# Side-chain swaps in a nanobody against an Enterocloster 4Fe-4S binding domain protein

The target is a 4Fe-4S binding domain protein from Enterocloster.

Target sequence: MRQVGLYTEWEICTGCNACQIACKDAHDLPLGVNLLKVRCRETRENGQITVRFQPETCRQCRNAPCARACLAGALFFRADGTVGYRRELCSGCGSCRSACPFGQIYPARPQSGIYRCDGCYERRKRGEEPVCVLACPVNCLRFGARDEREEACP

Starting nanobody, numbered sequentially along the chain: QVQLVESGGGLVQAGGSLRLSCAASGYTSSIIAMGWYRQAPGKERELVAGIEIEYGIPYYADSVKGRFTISRDNAKNTVYLQMNSLKPEDTAVYYCAARVYSYDGAVYWGQGTQVTVSS

Predicted structure:
């Protein structure tokens, strides 16, 4: 099964942060926690400086390090290729945060548990798009299967 | 199905050491993590240590960091818990657990082995 996740046409992205704000509002995230972040990158190519914006979030890794590190089974593999989370099974050990190479898992202090992007699973079950996809005014975001030639998660 | 057999528990004085072993058999190709939980009388079961199988990445509860070491023998589908500098607070039944690849997050448990640390 091909890698499933948020796909970004970064050349089109304007850096407006509408997706980040929509995600934060829809998931009622506390101050300082953003599951999707628009990163500004400057690169130098042939003496030219290029500024690019890249919305970044959980990559829904097919062989997810966070789920493999979760001995309690709270993080699990869904049949649609995304990673699920059951808070009631979470032991609070933090192994998943250490295992994620992209830093996309946040502690839910003072409660036991985590925040992470779930791919807007409940919306997608209803046939709706993730809120970040809907919020993008230039339509640079898609959620679904990725081309196998794209860089995959580890 | 996965079967887990623990060994190595027993009685030891404070400051001493024990080494627990857990051997997995059956459908072991589905195992993606193995490790140890413990449960003292009247307390909830808690994570002690685990190891992710593919890359061998270990993780530990804060209460045992620096004293316990988890390791594995890939050829034997066996994980070990080396417990050093034992304290009376480490007294518990220690359970081996194996997390398998599944869409429901299934975990298999061993029968438990008693570790008793006397003062």
């Amino acid at each position: 099964m091909r890698q499933v996740g948020l796909y970004t046409e970064w050349e089109i992205c304007t850096g407006c942060n509408a997706c980040q704000i929509a995600c934060k509002d829809a998931h009622d995230l506390p101050l300082g926690v953003n599951l999707l972040k628009v990163r500004c990158r400057e690169t130098r190519e042939n003496g030219q400086i290029t500024v690019r914006f890249q919305p970044e979030t959980c990559r829904q890794c097919r062989n997810a390090p966070c789920a493999r590190a979760c001995l309690a089974g709270a993080l699990f593999f869904r049949a649609d290729g995304t990673v699920g989370y059951r808070r009631e099974l979470c032991s609070g050990c933090g192994s998943c945060r250490s295992a994620c190479p992209f830093g996309q898992i946040y502690p839910a202090r003072p409660q036991s548990g985590i925040y992470r992007c779930d791919g807007c699973y409940e919306r997608r079950k209803r046939g709706e798009e993730p809120v970040c996809v809907l919020a993008c005014p230039v339509n640079c975001l898609r959620f679904g299967a990725r081309d196998e030639r794209e860089e995959a998660c580890p | 199905q996965v079967q887990l057999v623990e060994s190595g528990g027993g009685l030891v004085q404070a400051g001493g050491s024990l080494r627990l072993s857990c051997a997995a058999s059956g459908y072991t190709s589905s195992i993606i993590a193995m490790g140890w939980y413990r449960q003292a009388p009247g307390k909830e079961r808690e994570l002690v240590a685990g190891i992710e199988i593919e890359y061998g990445i270990p993780y530990y509860a804060d209460s045992v960091k620096g004293r316990f070491t988890i390791s594995r023998d890939n050829a034997k589908n066996t994980v070990y818990l080396q417990m050093n500098s034992l304290k009376p607070e480490d007294t518990a039944v220690y359970y081996c657990a194996a997390r398998v690849y599944s869409y429901d997050g299934a975990v298999y448990w061993g029968q438990g082995t008693q570790v008793t640390v006397s003062s």

Every structure and binding outcome here comes from computation, with no experimental measurement behind it.

## 1. I32->V/S102->T

The nanobody with I32->V/S102->T is predicted to bind far more weakly than the starting design, our first reference. In CDR1, I32 rests against target R68 and F77, while S102 in CDR3 only grazes that phenylalanine. The variant cannot be placed reliably on the target. Valine may be too short to fill the space, but the two swaps cannot be judged separately.

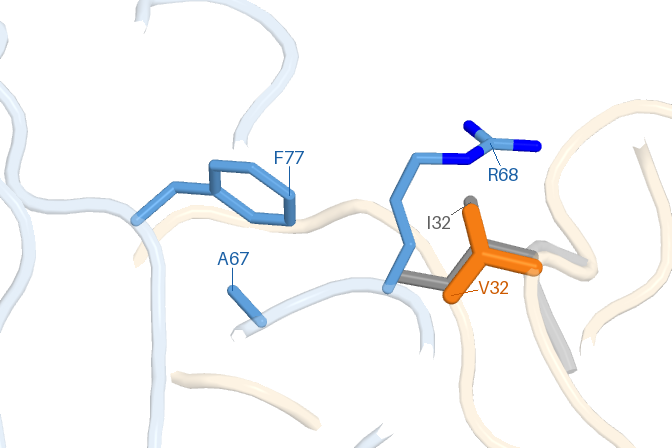
I32->V near target A67, R68 and F77, with the old side chain gray, the new one orange and target residues blue. In every panel, a dashed line is a polar contact in that particular model; the text counts only contacts that most of the models share.

## 2. E52->D

Computed binding goes up with E52->D, and this variant becomes the reference. The shorter CDR2 acid keeps its salt bridge to target R68 but stops packing against it. Binder E54 also loses its contacts with that arginine, and binder Y59 trades a hydrogen bond to the target A69 backbone for packing against target A99. Aspartate may position the charge better, though the contacts alone do not explain the gain.

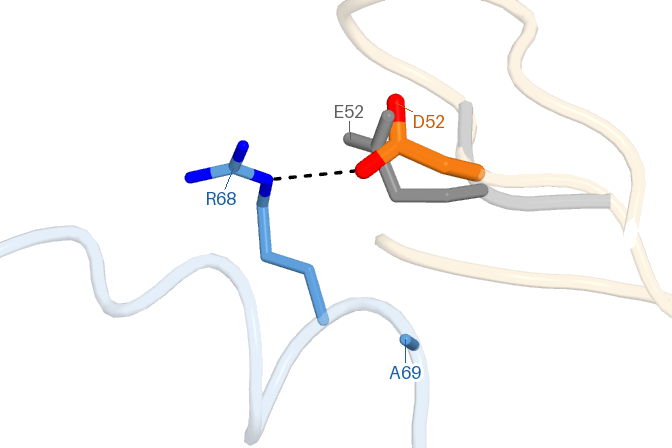
E52->D beside target R68 and A69.

## 3. Y103->I

Y103->I is predicted to be strongly deleterious. The CDR3 tyrosine lies against target R78 and A79, whereas isoleucine reaches only the alanine. At target R68, binder Y55 loses its packing and binder E54 regains its salt bridge. A short, branched side chain probably covers this surface less well than a broad ring.

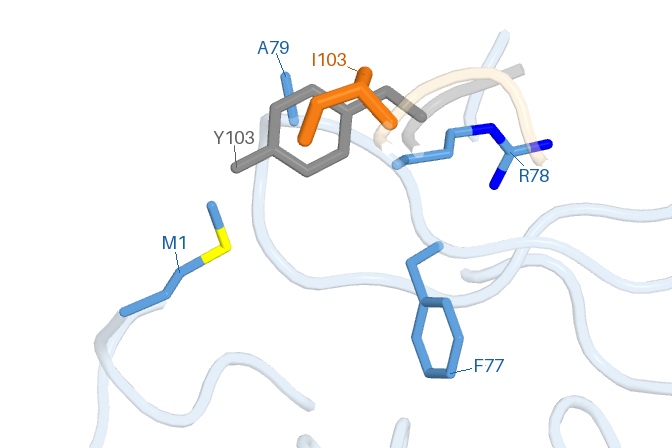
Y103->I with target M1, F77, R78 and A79.

## 4. E54->N/Y55->F

E54->N/Y55->F is expected to give a much weaker binder. In CDR2, E54 donates no proton but accepts a hydrogen bond from target N63, and its replacement finds no lasting partner. Binder F55 still leans on target R68 as the tyrosine does. Suspicion therefore falls on the lost acid, although this step alone cannot establish that.

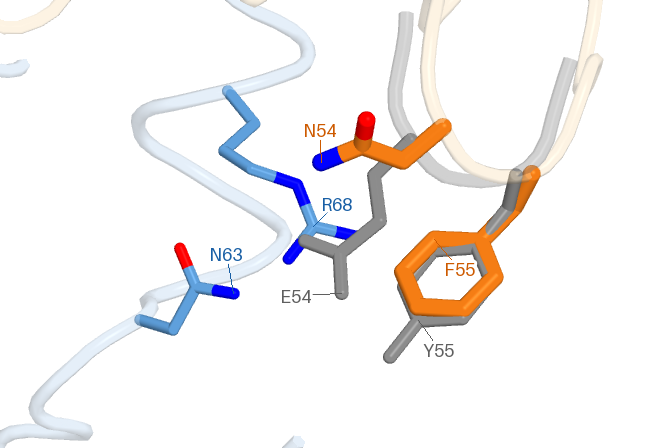
E54->N/Y55->F near target N63 and R68.

## 5. A33->P/Y103->T

With A33->P/Y103->T, computed binding drops sharply. In the reference, A33 of CDR1 brushes target R68 and L71, and binder Y103 covers target R78 and A79. The variant yields no trustworthy complex. Proline could distort the backbone and threonine offers little surface, so either might be responsible.

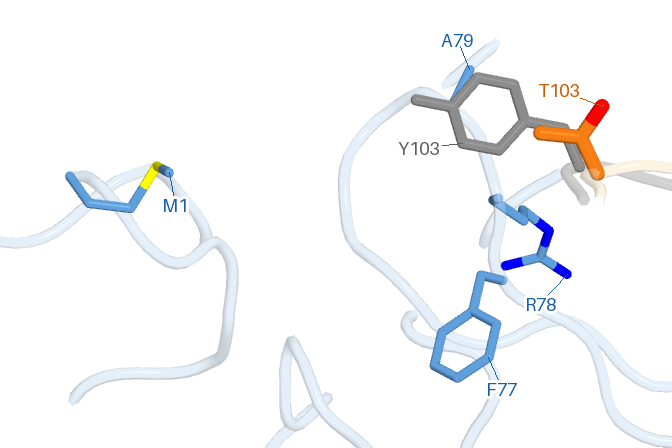
Y103->T with target M1, F77, R78 and A79.

## 6. A97->I/Y103->M

The CDR3 pair A97->I/Y103->M is predicted to be neutral and is not kept. Binder I97 contacts target L71 as alanine does, while binder M103 retains target A79 but loses R78. The shifts around target R68 repeat those of step 3, but framework Y37 also gains packing and a hydrogen bond with target S91. That gain, or methionine's flexibility, may offset the missing ring.

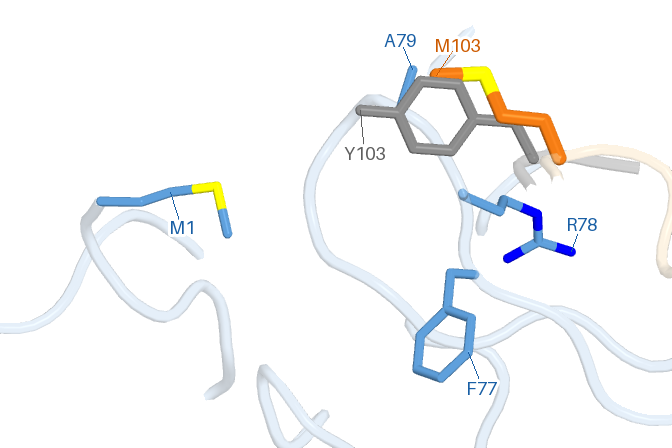
Y103->M with target M1, F77, R78 and A79.

## 7. Y101->L/G105->V

Y101->L/G105->V is predicted to weaken binding greatly. In CDR3, Y101 packs against target F77, and G105 skims target G73, F76 and R86. No dependable pose emerges after the swaps. Leucine may be a poorer partner for the aromatic ring, or valine may crowd a loop that needs glycine's flexibility.

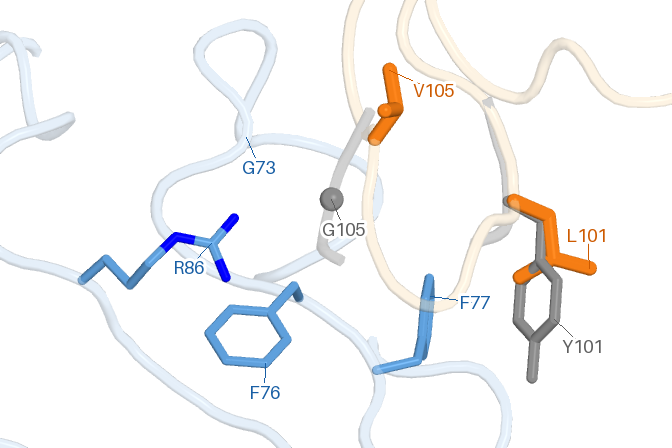
Y101->L/G105->V overlaid on the reference pose, with target G73, F76, F77 and R86.

## 8. E54->N

On its own, E54->N sends computed binding steeply down. The hydrogen bond to target N63 gives way to simple packing against target R68, and binder Y59 reverses its trade from step 2. This swap is enough to account for step 4. Asparagine is shorter and uncharged, so reach, negative charge near the arginine, or both seem to matter.

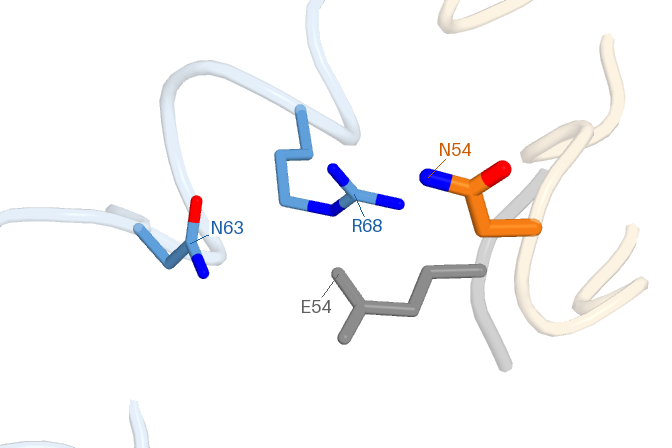
E54->N beside target N63 and R68.

## 9. I32->F/Y101->W

Predicted binding is essentially unchanged by I32->F/Y101->W, so the reference stands. Both larger side chains keep contact with target F77, and binder F32 also reaches target R68. Binder E54 recovers its salt bridge, while binder Y59 loses target A99. This patch appears to accept extra aromatic bulk without rewarding it.

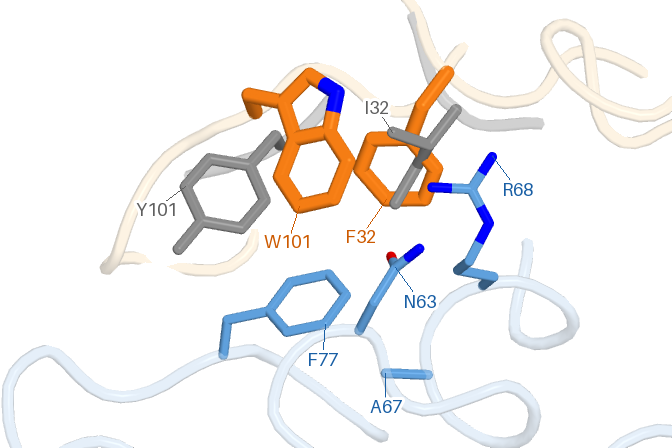
I32->F/Y101->W among target N63, A67, R68 and F77.

## 10. A33->I/I57->K

The A33->I/I57->K variant is predicted to bind more tightly and becomes the reference. Where alanine makes only glancing contact, binder I33 packs against target A69 and L71. In CDR2, I57 has no stable partner, and K57 just approaches target S98 and A99. Binder E54 also forms a salt bridge with target R68. Better hydrophobic filling at position 33 is a plausible cause, but neither swap is tested alone.

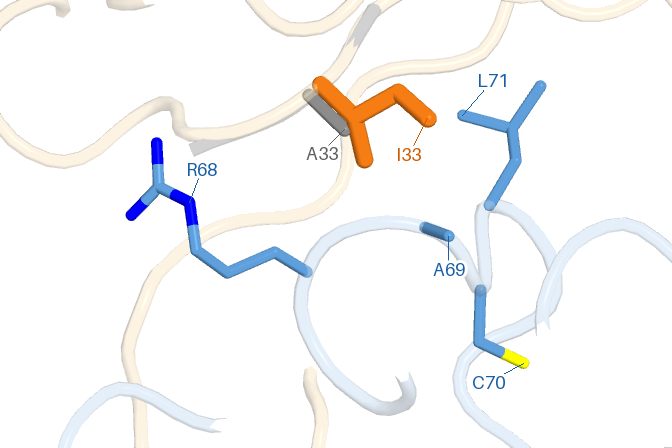
A33->I with target R68, A69, C70 and L71.

## 11. I33->V/D52->E

A much weaker binder is expected from I33->V/D52->E. Binder V33 holds on to target L71 but loses A69. Binder E52 keeps the salt bridge to target R68 and adds packing, and binder E54 gains a hydrogen bond to target N63. Added contacts evidently do not guarantee improvement. The result fits the preference for aspartate in step 2, and the smaller valine may cost something too.

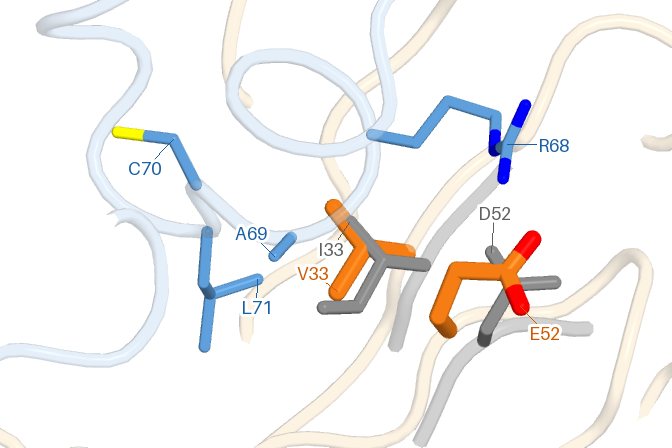
I33->V/D52->E with target R68, A69, C70 and L71.

## 12. Y55->G/Y101->D

Y55->G/Y101->D is predicted to be severely deleterious. These binder tyrosines rest on target R68 and F77, respectively, and without them the binding arrangement is uncertain. Glycine removes one packing surface outright, and aspartate brings a charge toward a hydrophobic ring. Both changes could contribute.

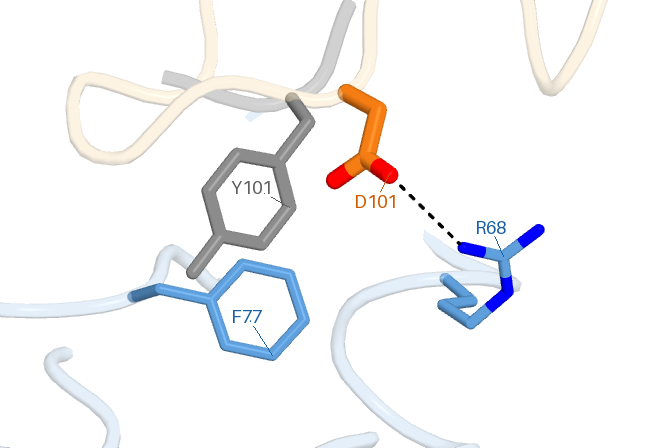
Y101->D near target R68 and F77.

## 13. G35->M

Computed binding falls a long way with G35->M. This CDR1 glycine lies at the edge of contact with target L71, and the methionine variant has no convincing docked position. There is probably too little room here for a long side chain.

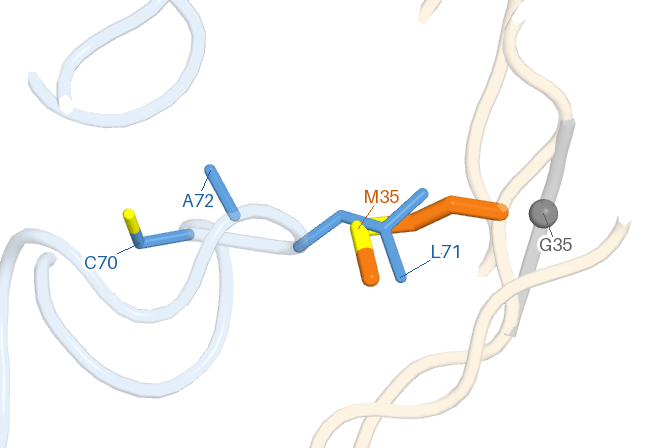
G35->M overlaid on the reference pose, with target C70, L71 and A72.

## 14. R99->V

The R99->V variant is predicted to bind far more weakly. In CDR3, R99 hydrogen-bonds to the backbone of target A67, C70 and L75 and packs against target L71 and G73. Arginine's long side chain ends in a group well suited to gathering backbone carbonyls. Valine has neither the reach nor the donors, which likely explains why no reliable complex is found.

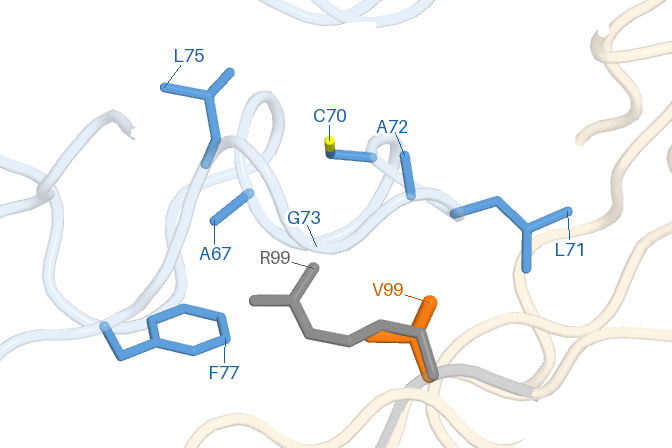
R99->V overlaid on the reference pose, with target A67, C70, L71, A72, G73, L75 and F77.

## 15. A97->G/A106->K

A97->G/A106->K is predicted to be beneficial, and both CDR3 swaps enter the reference. Glycine retains only a trace of alanine's contact with target L71, and binder position 106 has no consistent partner before or after. Framework Y37 exchanges a hydrogen bond to the target A72 backbone for one to target S91, against which it also packs. Framework L47 loses contact with target L71. The binder may settle differently, but the gain cannot be assigned to either swap.

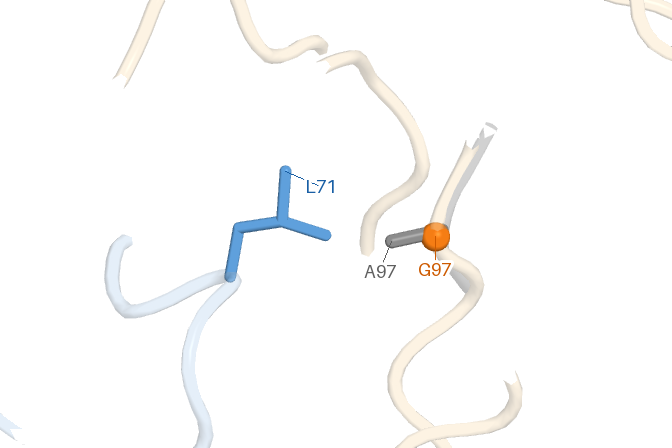
A97->G beside target L71.

## 16. G35->L

G35->L is expected to make a far weaker binder. Glycine only lightly touches target L71, and with leucine the complex cannot be modelled with confidence. As with methionine, the added bulk probably crowds either the target leucine or the binder's own neighbouring side chains.

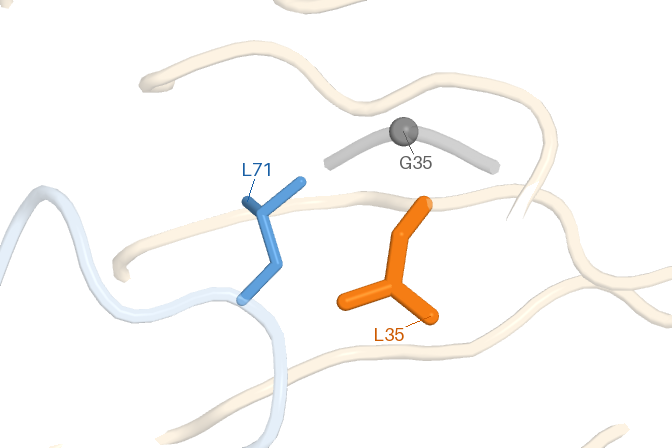
G35->L beside target L71.

## The final design and what the target wants

The best design comes from step 15 and carries A33->I/E52->D/I57->K/A97->G/A106->K. It is predicted to bind much more tightly than the start, with a confidently modelled interface.

Final sequence: QVQLVESGGGLVQAGGSLRLSCAASGYTSSIIIMGWYRQAPGKERELVAGIDIEYGKPYYADSVKGRFTISRDNAKNTVYLQMNSLKPEDTAVYYCGARVYSYDGKVYWGQGTQVTVSS

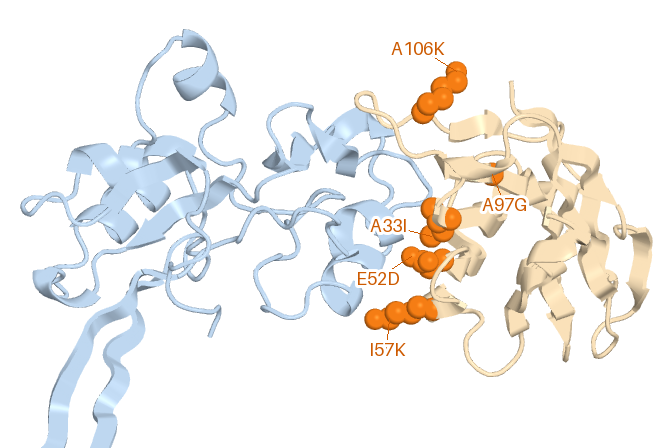
The final complex, with the target pale blue, the binder pale orange and side chains that differ from the start as orange spheres.

The predictions favor a binder that surrounds target R68 with acids and packing surfaces. Aspartate at position 52 and glutamate at 54 supply the salt bridges, while I32 and Y55 lie against the arginine. They also favor keeping binder R99, which ties CDR3 to the target backbone at A67, C70 and L75.

Around target A69 and L71, the favored arrangement combines a hydrophobic I33 with binder Y37 and Y59, which extend the interface to target S91, S95 and A99. Target F77 is best matched by bulky hydrophobic or aromatic side chains at binder position 32 and an aromatic one at 101, with binder Y103 continuing the cover over target R78 and A79. Binder G97, K57 and K106 belong to improved designs, but like I33 they arrive in pairs of swaps, so their individual worth is unknown.

The predictions argue against bulk at binder position 35, asparagine in place of E54, loss of R99, and short branched residues at 103. Designs that give up the ring at 101 also fare badly, although each carries a second swap.